The target was avidin from Mesorhizobium: MFSWKGTWRNQYGSVVIIDDDSEGLIRGVFKTALPDSSFSGMEVPLHGAAHGDVIGFTSAASGKTGPAAVSYTGIFRDGKIEMLWHTVAGLALSAEAEGEPAKLTTVGTWRAFGTSLDTFERVD

The starting binder was a nanobody, numbered sequentially along its chain: QLQLVESGGGLVQAGGSMRLSCAASRNANFNYMGWHRQAPGKQRELVAKINALSADYADSVKGRFTISRDNTKNTVYLQMNSLKVEDTAVYYCAAIGAHFGIEYWGQGTQVTVSS

All structures and binding outcomes described here came from computational prediction, and none was measured.

## Variant 1: Y104L

The CDR3 mutation Y104L was expected to reduce affinity relative to the starting design, which remained the parent. Y104 had formed a hydrogen bond with target D36, something a leucine side chain cannot do. That loss may have mattered, although the variant could not be placed reliably on the target.

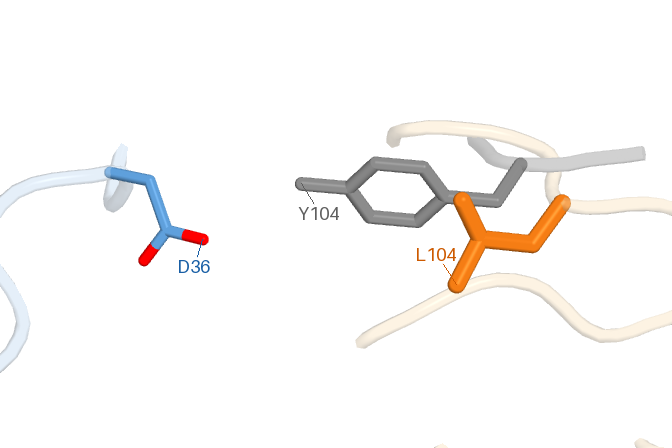
Y104L beside target D36, with the old side chain in gray, the new one in orange and the target in blue. Throughout, dashed lines are the polar contacts of just the one model drawn; some don't hold up in repeat predictions, and the text doesn't count them.

## Variant 2: N51F, G101Y, I102L

Combining N51F in CDR2 with G101Y and I102L in CDR3 was predicted to be harmful. In the parent, N51 rested against target T115, while G101 and I102 made backbone hydrogen bonds with target L93 and D36, respectively. Aromatic rings might have crowded these close approaches, but no dependable binding geometry emerged, and the mutations' effects could not be separated.

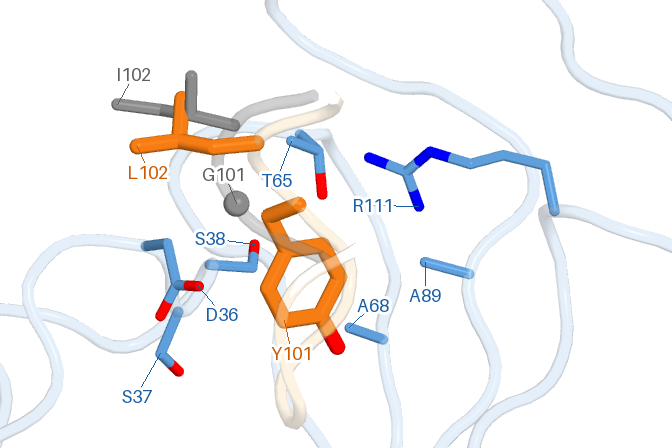
G101Y and I102L with target residues including D36, S37, T65 and R111.

## Variant 3: A52V

A52V in CDR2 was predicted to be harmless but brought no advantage, so the parent was kept. Alanine touched target S116 and L117, and the larger valine also reached T115. Elsewhere, binder E103 lost its hydrogen bond to target S94. The site appeared to have room for a branched side chain without needing one.

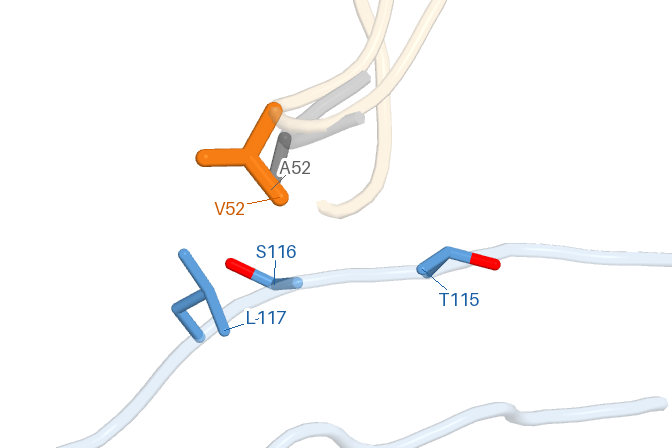
A52V alongside target T115, S116 and L117.

## Variant 4: R26Q, N51S, Y104T

Lower affinity was expected when R26Q, N51S and Y104T were introduced together. Binder R26 had only grazed target D36, whereas Y104 had hydrogen-bonded to it and N51 had lain against target T115. Serine and threonine are polar but may have been too short to preserve those contacts. The modelled complex was too uncertain to confirm this.

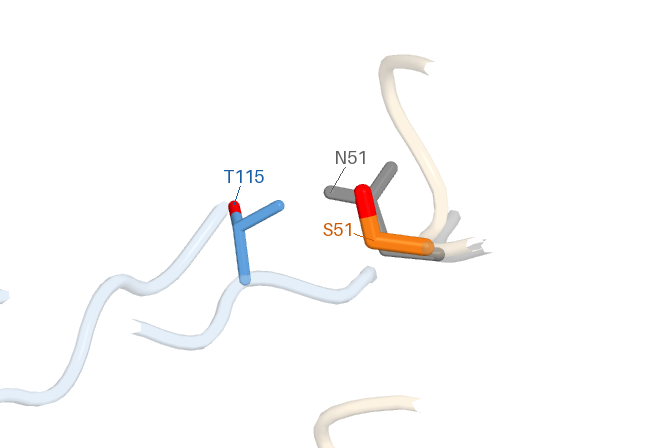
N51S next to target T115.

## Variant 5: N31S, F100V, G101Y

The set N31S, F100V and G101Y was predicted to be harmful. In CDR1, N31 had contacted target W85 and G114 and hydrogen-bonded to T87. In CDR3, F100 had nestled between target segments T87 to A89 and R111 to G114. Valine would probably fill that space less well than a phenyl ring, but the variant had no trustworthy pose, and no single mutation could be blamed.

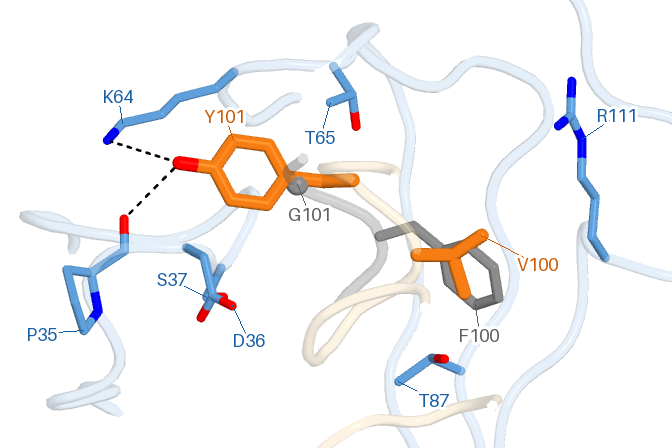
F100V and G101Y with target residues including D36, T65, T87 and R111.

## Variant 6: A28S, N51D, A52V

Together, A28S, N51D and A52V were expected to enhance affinity, and this variant became the parent. Binder D51 kept the contact with target T115 and added a hydrogen bond to its backbone, while the backbone of binder V52 paired with the same residue. S28 in CDR1, like the alanine before it, scarcely reached the target.

Binder N31 and Y32 also gained hydrogen bonds to the backbones of target G114 and R111, although G101 and I102 in CDR3 loosened their hold on target L93. Better hydrogen bonding along the target strand around T115 plausibly outweighed the losses. A52V alone had been neutral, which suggested that the gain needed at least one of the other mutations.

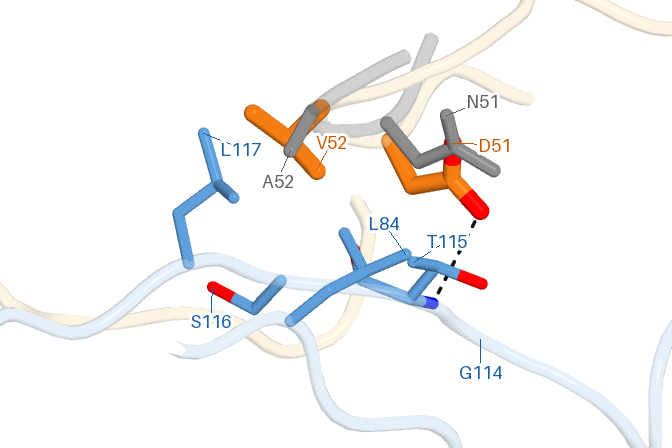
A52V and N51D with target L84 and the strand from G114 to L117.

## Variant 7: N29Y, N31D, Y32F

The CDR1 mutations N29Y, N31D and Y32F were expected to reduce affinity sharply. Each altered a residue that hydrogen-bonded to the target: N29 to S116, N31 to T87 and the G114 backbone, and Y32 to the R111 backbone. Aspartate lacks asparagine's donor group, phenylalanine lacks a hydroxyl, and tyrosine is much bulkier than asparagine. Disruption of this polar network was a reasonable inference, though no reliable complex was obtained.

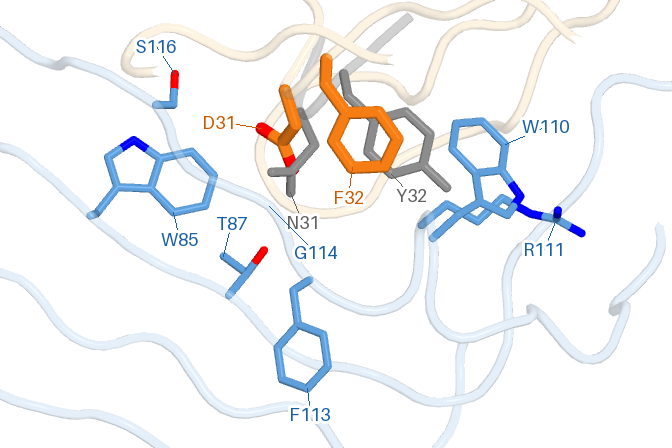
N31D and Y32F with target residues including W85, T87, R111 and G114.

## Variant 8: F30W, V52A, G97A

F30W, V52A and G97A were predicted to be helpful as a group and were carried forward. Binder F30 had hardly met target S116, whereas W30 hydrogen-bonded to it through its backbone, so any contribution from the indole was probably indirect. In CDR3, A97 settled against target D36, which glycine had only brushed.

Restoring binder A52 preserved the backbone pairing with target T115, showing that this bond did not require valine. Binder N29 lost its hydrogen bond to target S116. The net benefit could not be assigned to any one mutation.

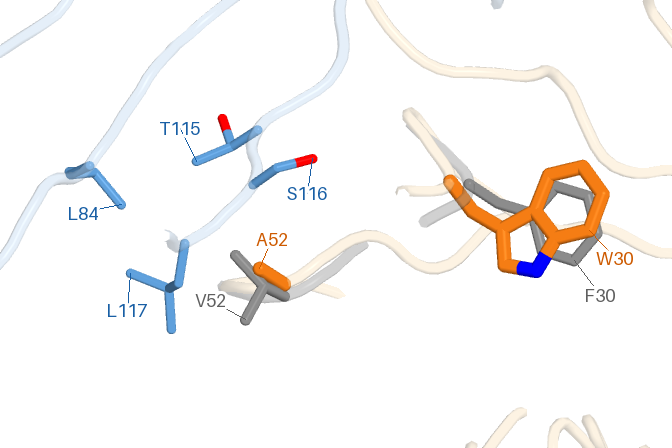
V52A and F30W with target L84, T115, S116 and L117.

## Variant 9: I102G

On its own, I102G was predicted to be very harmful. Isoleucine had lain against target D36 and A95 and shared a backbone hydrogen bond with D36, and glycine retained almost none of this. Binder Y32, L46 and K49 also lost contacts with target R111 or F113. The branched side chain probably both filled space between target loops and restrained the CDR3 backbone in a shape suited to bonding.

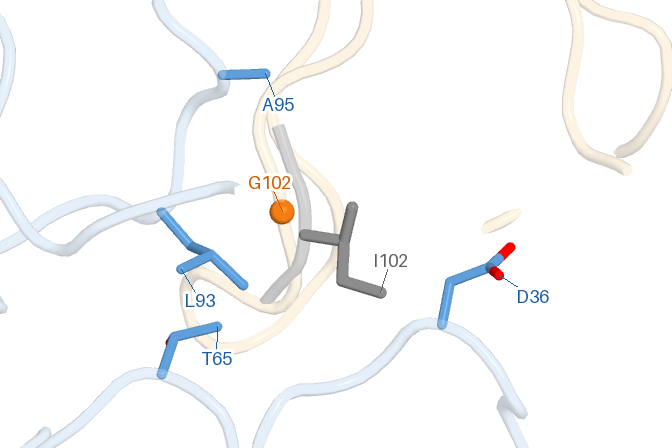
I102G with target D36, T65, L93 and A95.

## Variant 10: N27D, D56R, E103R

A large reduction in affinity was expected from N27D, D56R and E103R. Binder E103 had formed a salt bridge with target R111, a hydrogen bond with S94 and backbone bonds with L93 and A95. Arginine lost all of these and placed a positive charge near R111. Binder D27 and R56 made closer contact with target Y12 and W110, respectively, leaving the charge reversal at 103 as the likeliest cause, though it was not tested alone.

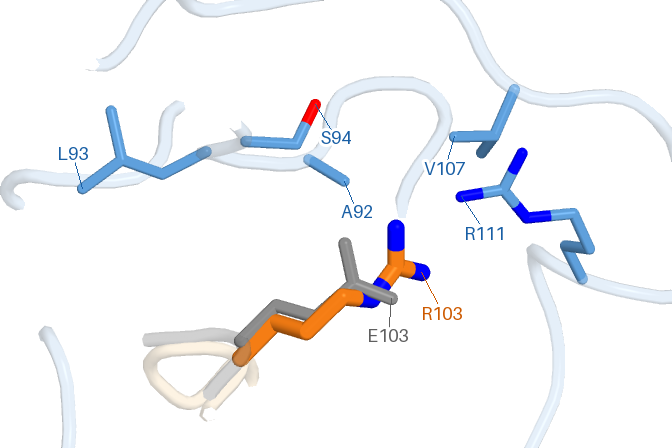
E103R with target A92, L93, S94, V107 and R111.

## Variant 11: N31S, G101Y, I102T

The variant carrying N31S, G101Y and I102T was also expected to lose much of the parent's affinity. Binder N31 had bonded to target T87, I102 had rested on target D36 and A95, and G101 had sat lightly among the target's loops. Added bulk at 101 or a smaller, more polar residue at 102 could have unsettled CDR3, but the binder's position was too uncertain to tell.

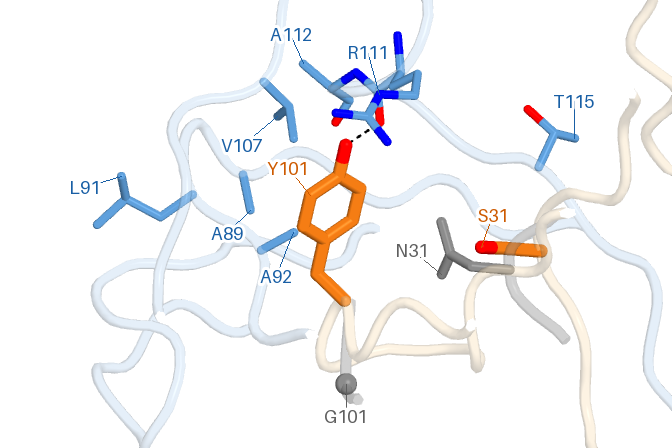
G101Y and N31S with target residues including A89, L91, R111 and T115.

## Variant 12: N31E

N31E was predicted to be harmful. Glutamate exchanged the hydrogen bond with target T87 for one to the G114 backbone and pressed against W85, T87 and G114, while neighbouring binder W30 lost its bond to target S116. The added contact may have been outweighed by the cost of fitting a longer, charged side chain against this uncharged patch.

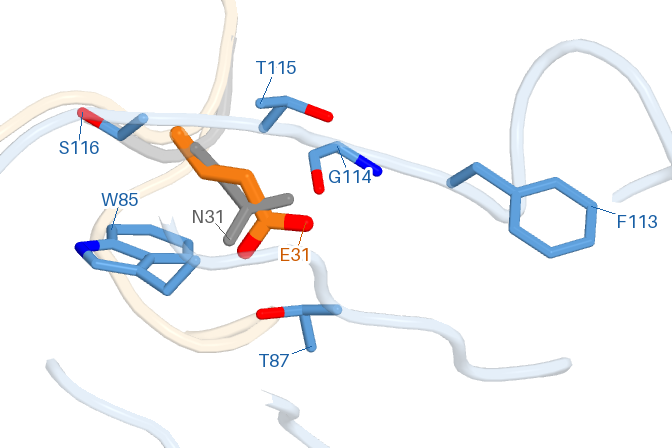
N31E with target W85, T87 and the strand from F113 to S116.

## Variant 13: L53S, A98Y, G101Y

Severe harm was predicted for the combination of L53S, A98Y and G101Y. Binder L53 had covered target L84 and T115, and A98 had fitted against target W85 while its backbone bonded to S37. The mutations removed nonpolar surface from CDR2 and put large rings at compact CDR3 positions. Either change could have been costly, and no credible bound arrangement was available to distinguish them.

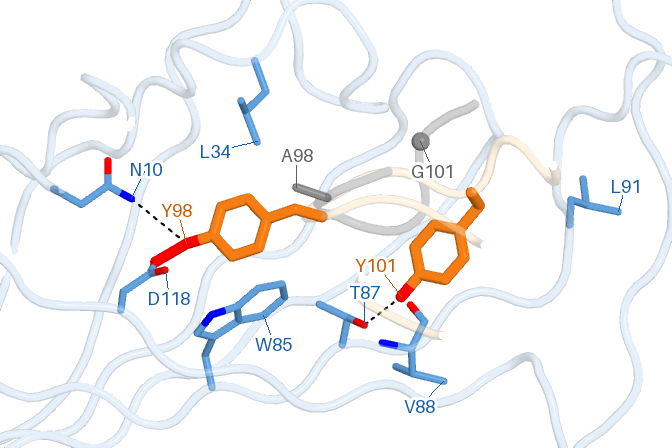
G101Y and A98Y with target residues including L34, W85, T87 and L91.

## Variant 14: E103W

E103W was expected to reduce affinity greatly. Tryptophan leaned on target A92 and R111 and kept the backbone bond to L93, but gave up the salt bridge with R111 and the bonds to S94 and A95. Binder Y32 lost its grip on target R111 too. Aromatic packing was apparently a poor substitute for a carboxylate that complemented both an arginine and a serine.

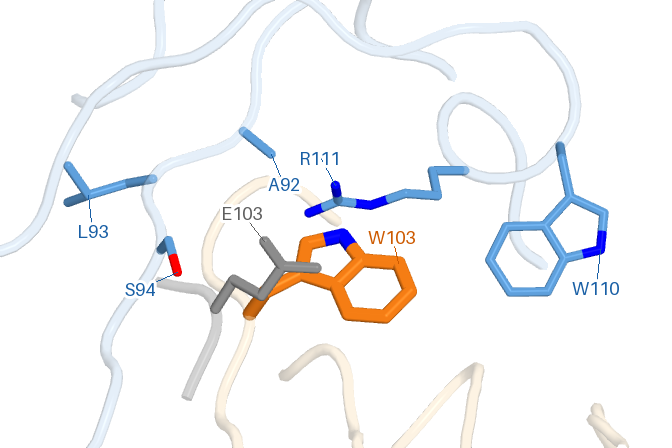
E103W with target A92, L93, S94, W110 and R111.

## Variant 15: N31S

Made alone, N31S was predicted to be helpful, and it was incorporated into the parent. Serine relinquished the hydrogen bond to target T87, but fitted against W85 and paired its backbone with that of T115. Binder N29 regained its bond to target S116 as W30 lost its own, and the backbone of binder H99 bonded to target S38.

A shorter side chain probably let CDR1 sit closer to the target strand. The predicted losses in variants 5 and 11, which also contained N31S, therefore seemed to stem from the accompanying mutations.

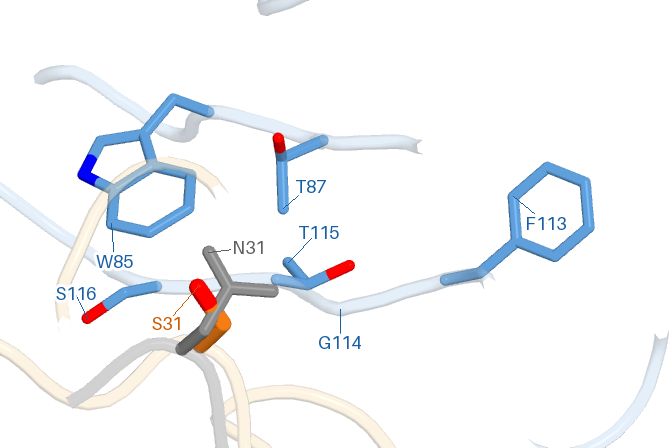
N31S with target W85, T87 and the strand from F113 to S116.

## Variant 16: N29H

Affinity was expected to fall with N29H. Histidine preserved asparagine's contacts with target Y12 and W85 and its hydrogen bonds to S116 and D118, and additionally reached L34. However, binder N27 and S28 lost their hydrogen bonds to target Y12 and D36. The ring may have been accommodated at the expense of its CDR1 neighbours.

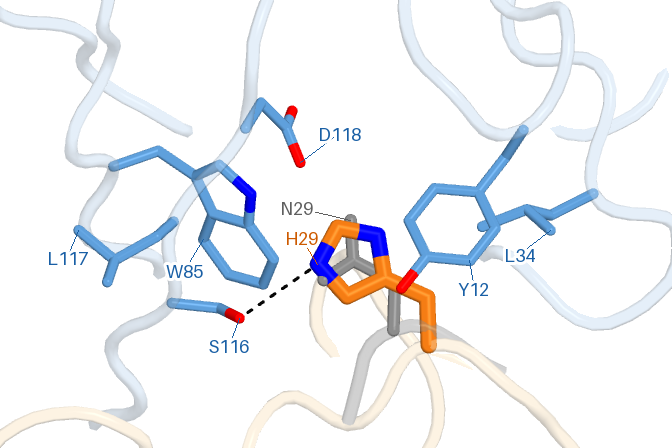
N29H with target residues including Y12, L34, W85, S116 and D118.

## Variant 17: G101R

G101R was predicted to be highly harmful. Glycine had made only glancing contact with target D36, S37, S38, T65 and L93, yet replacing it left no convincing bound pose. Its value probably lay in its small size or backbone flexibility. That reading also fitted the predicted losses in every variant containing G101Y.

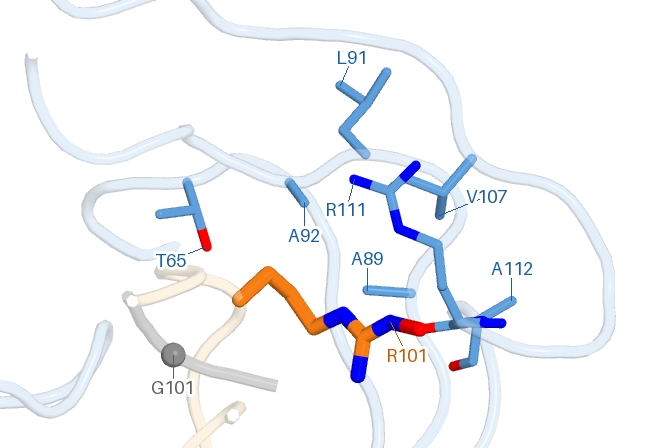
G101R with target residues including T65, A89, L91 and R111.

## Variant 18: N27I, A58F, Y104H

N27I, A58F and Y104H were together expected to reduce affinity steeply. Binder I27 lost the hydrogen bond and most of the contact with target Y12, while F58 touched target W110 as alanine had. H104 still bonded to target D36 but no longer lay against D36 and A95, and binder S28 lost its own bond to D36. Several small losses may have accumulated, though their shares were unresolved.

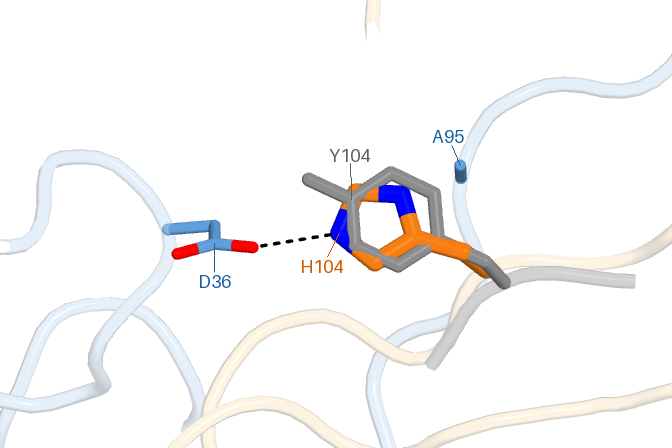
Y104H with target D36 and A95.

## The resulting design

The best design overall was variant 15: QLQLVESGGGLVQAGGSMRLSCAASRNSNWSYMGWHRQAPGKQRELVAKIDALSADYADSVKGRFTISRDNTKNTVYLQMNSLKVEDTAVYYCAAIAAHFGIEYWGQGTQVTVSS

It differed from the start by A28S, F30W, N31S, N51D and G97A. Its interface was modelled with confidence, and the mutations together were expected to enhance affinity greatly.

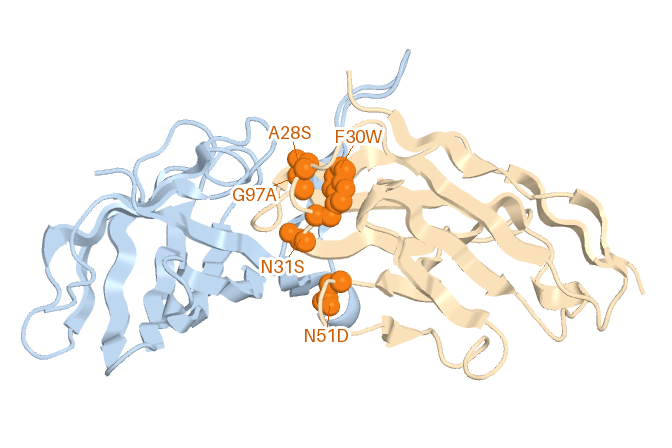
The whole final complex, with the target in pale blue, the binder in pale orange and side chains that differ from the start as orange spheres.

The predictions favored a binder whose CDR1 and CDR2 hydrogen-bonded along the target from W110 to D118. Serine suited binder position 31 better than asparagine or glutamate, and asparagine suited 29 better than histidine. Binder Y32, K49 and D51 offered polar groups to the target backbone, L53 supplied nonpolar contact with target L84, and position 52 accepted alanine or valine. S28, W30, D51 and A97 were supported only as parts of combinations.

In CDR3, the favored design set H99 against target F30, F39, V70 and W85, and F100 against target T87, A89 and R111. Single mutations supported glycine at 101, the nonpolar bulk of isoleucine at 102, glutamate at 103 facing target R111, and tyrosine at 104 facing target D36. The predictions argued against enlarging 101, stripping the side chain from 102, removing the negative charge at 103, or adding local contact at the cost of neighbouring hydrogen bonds.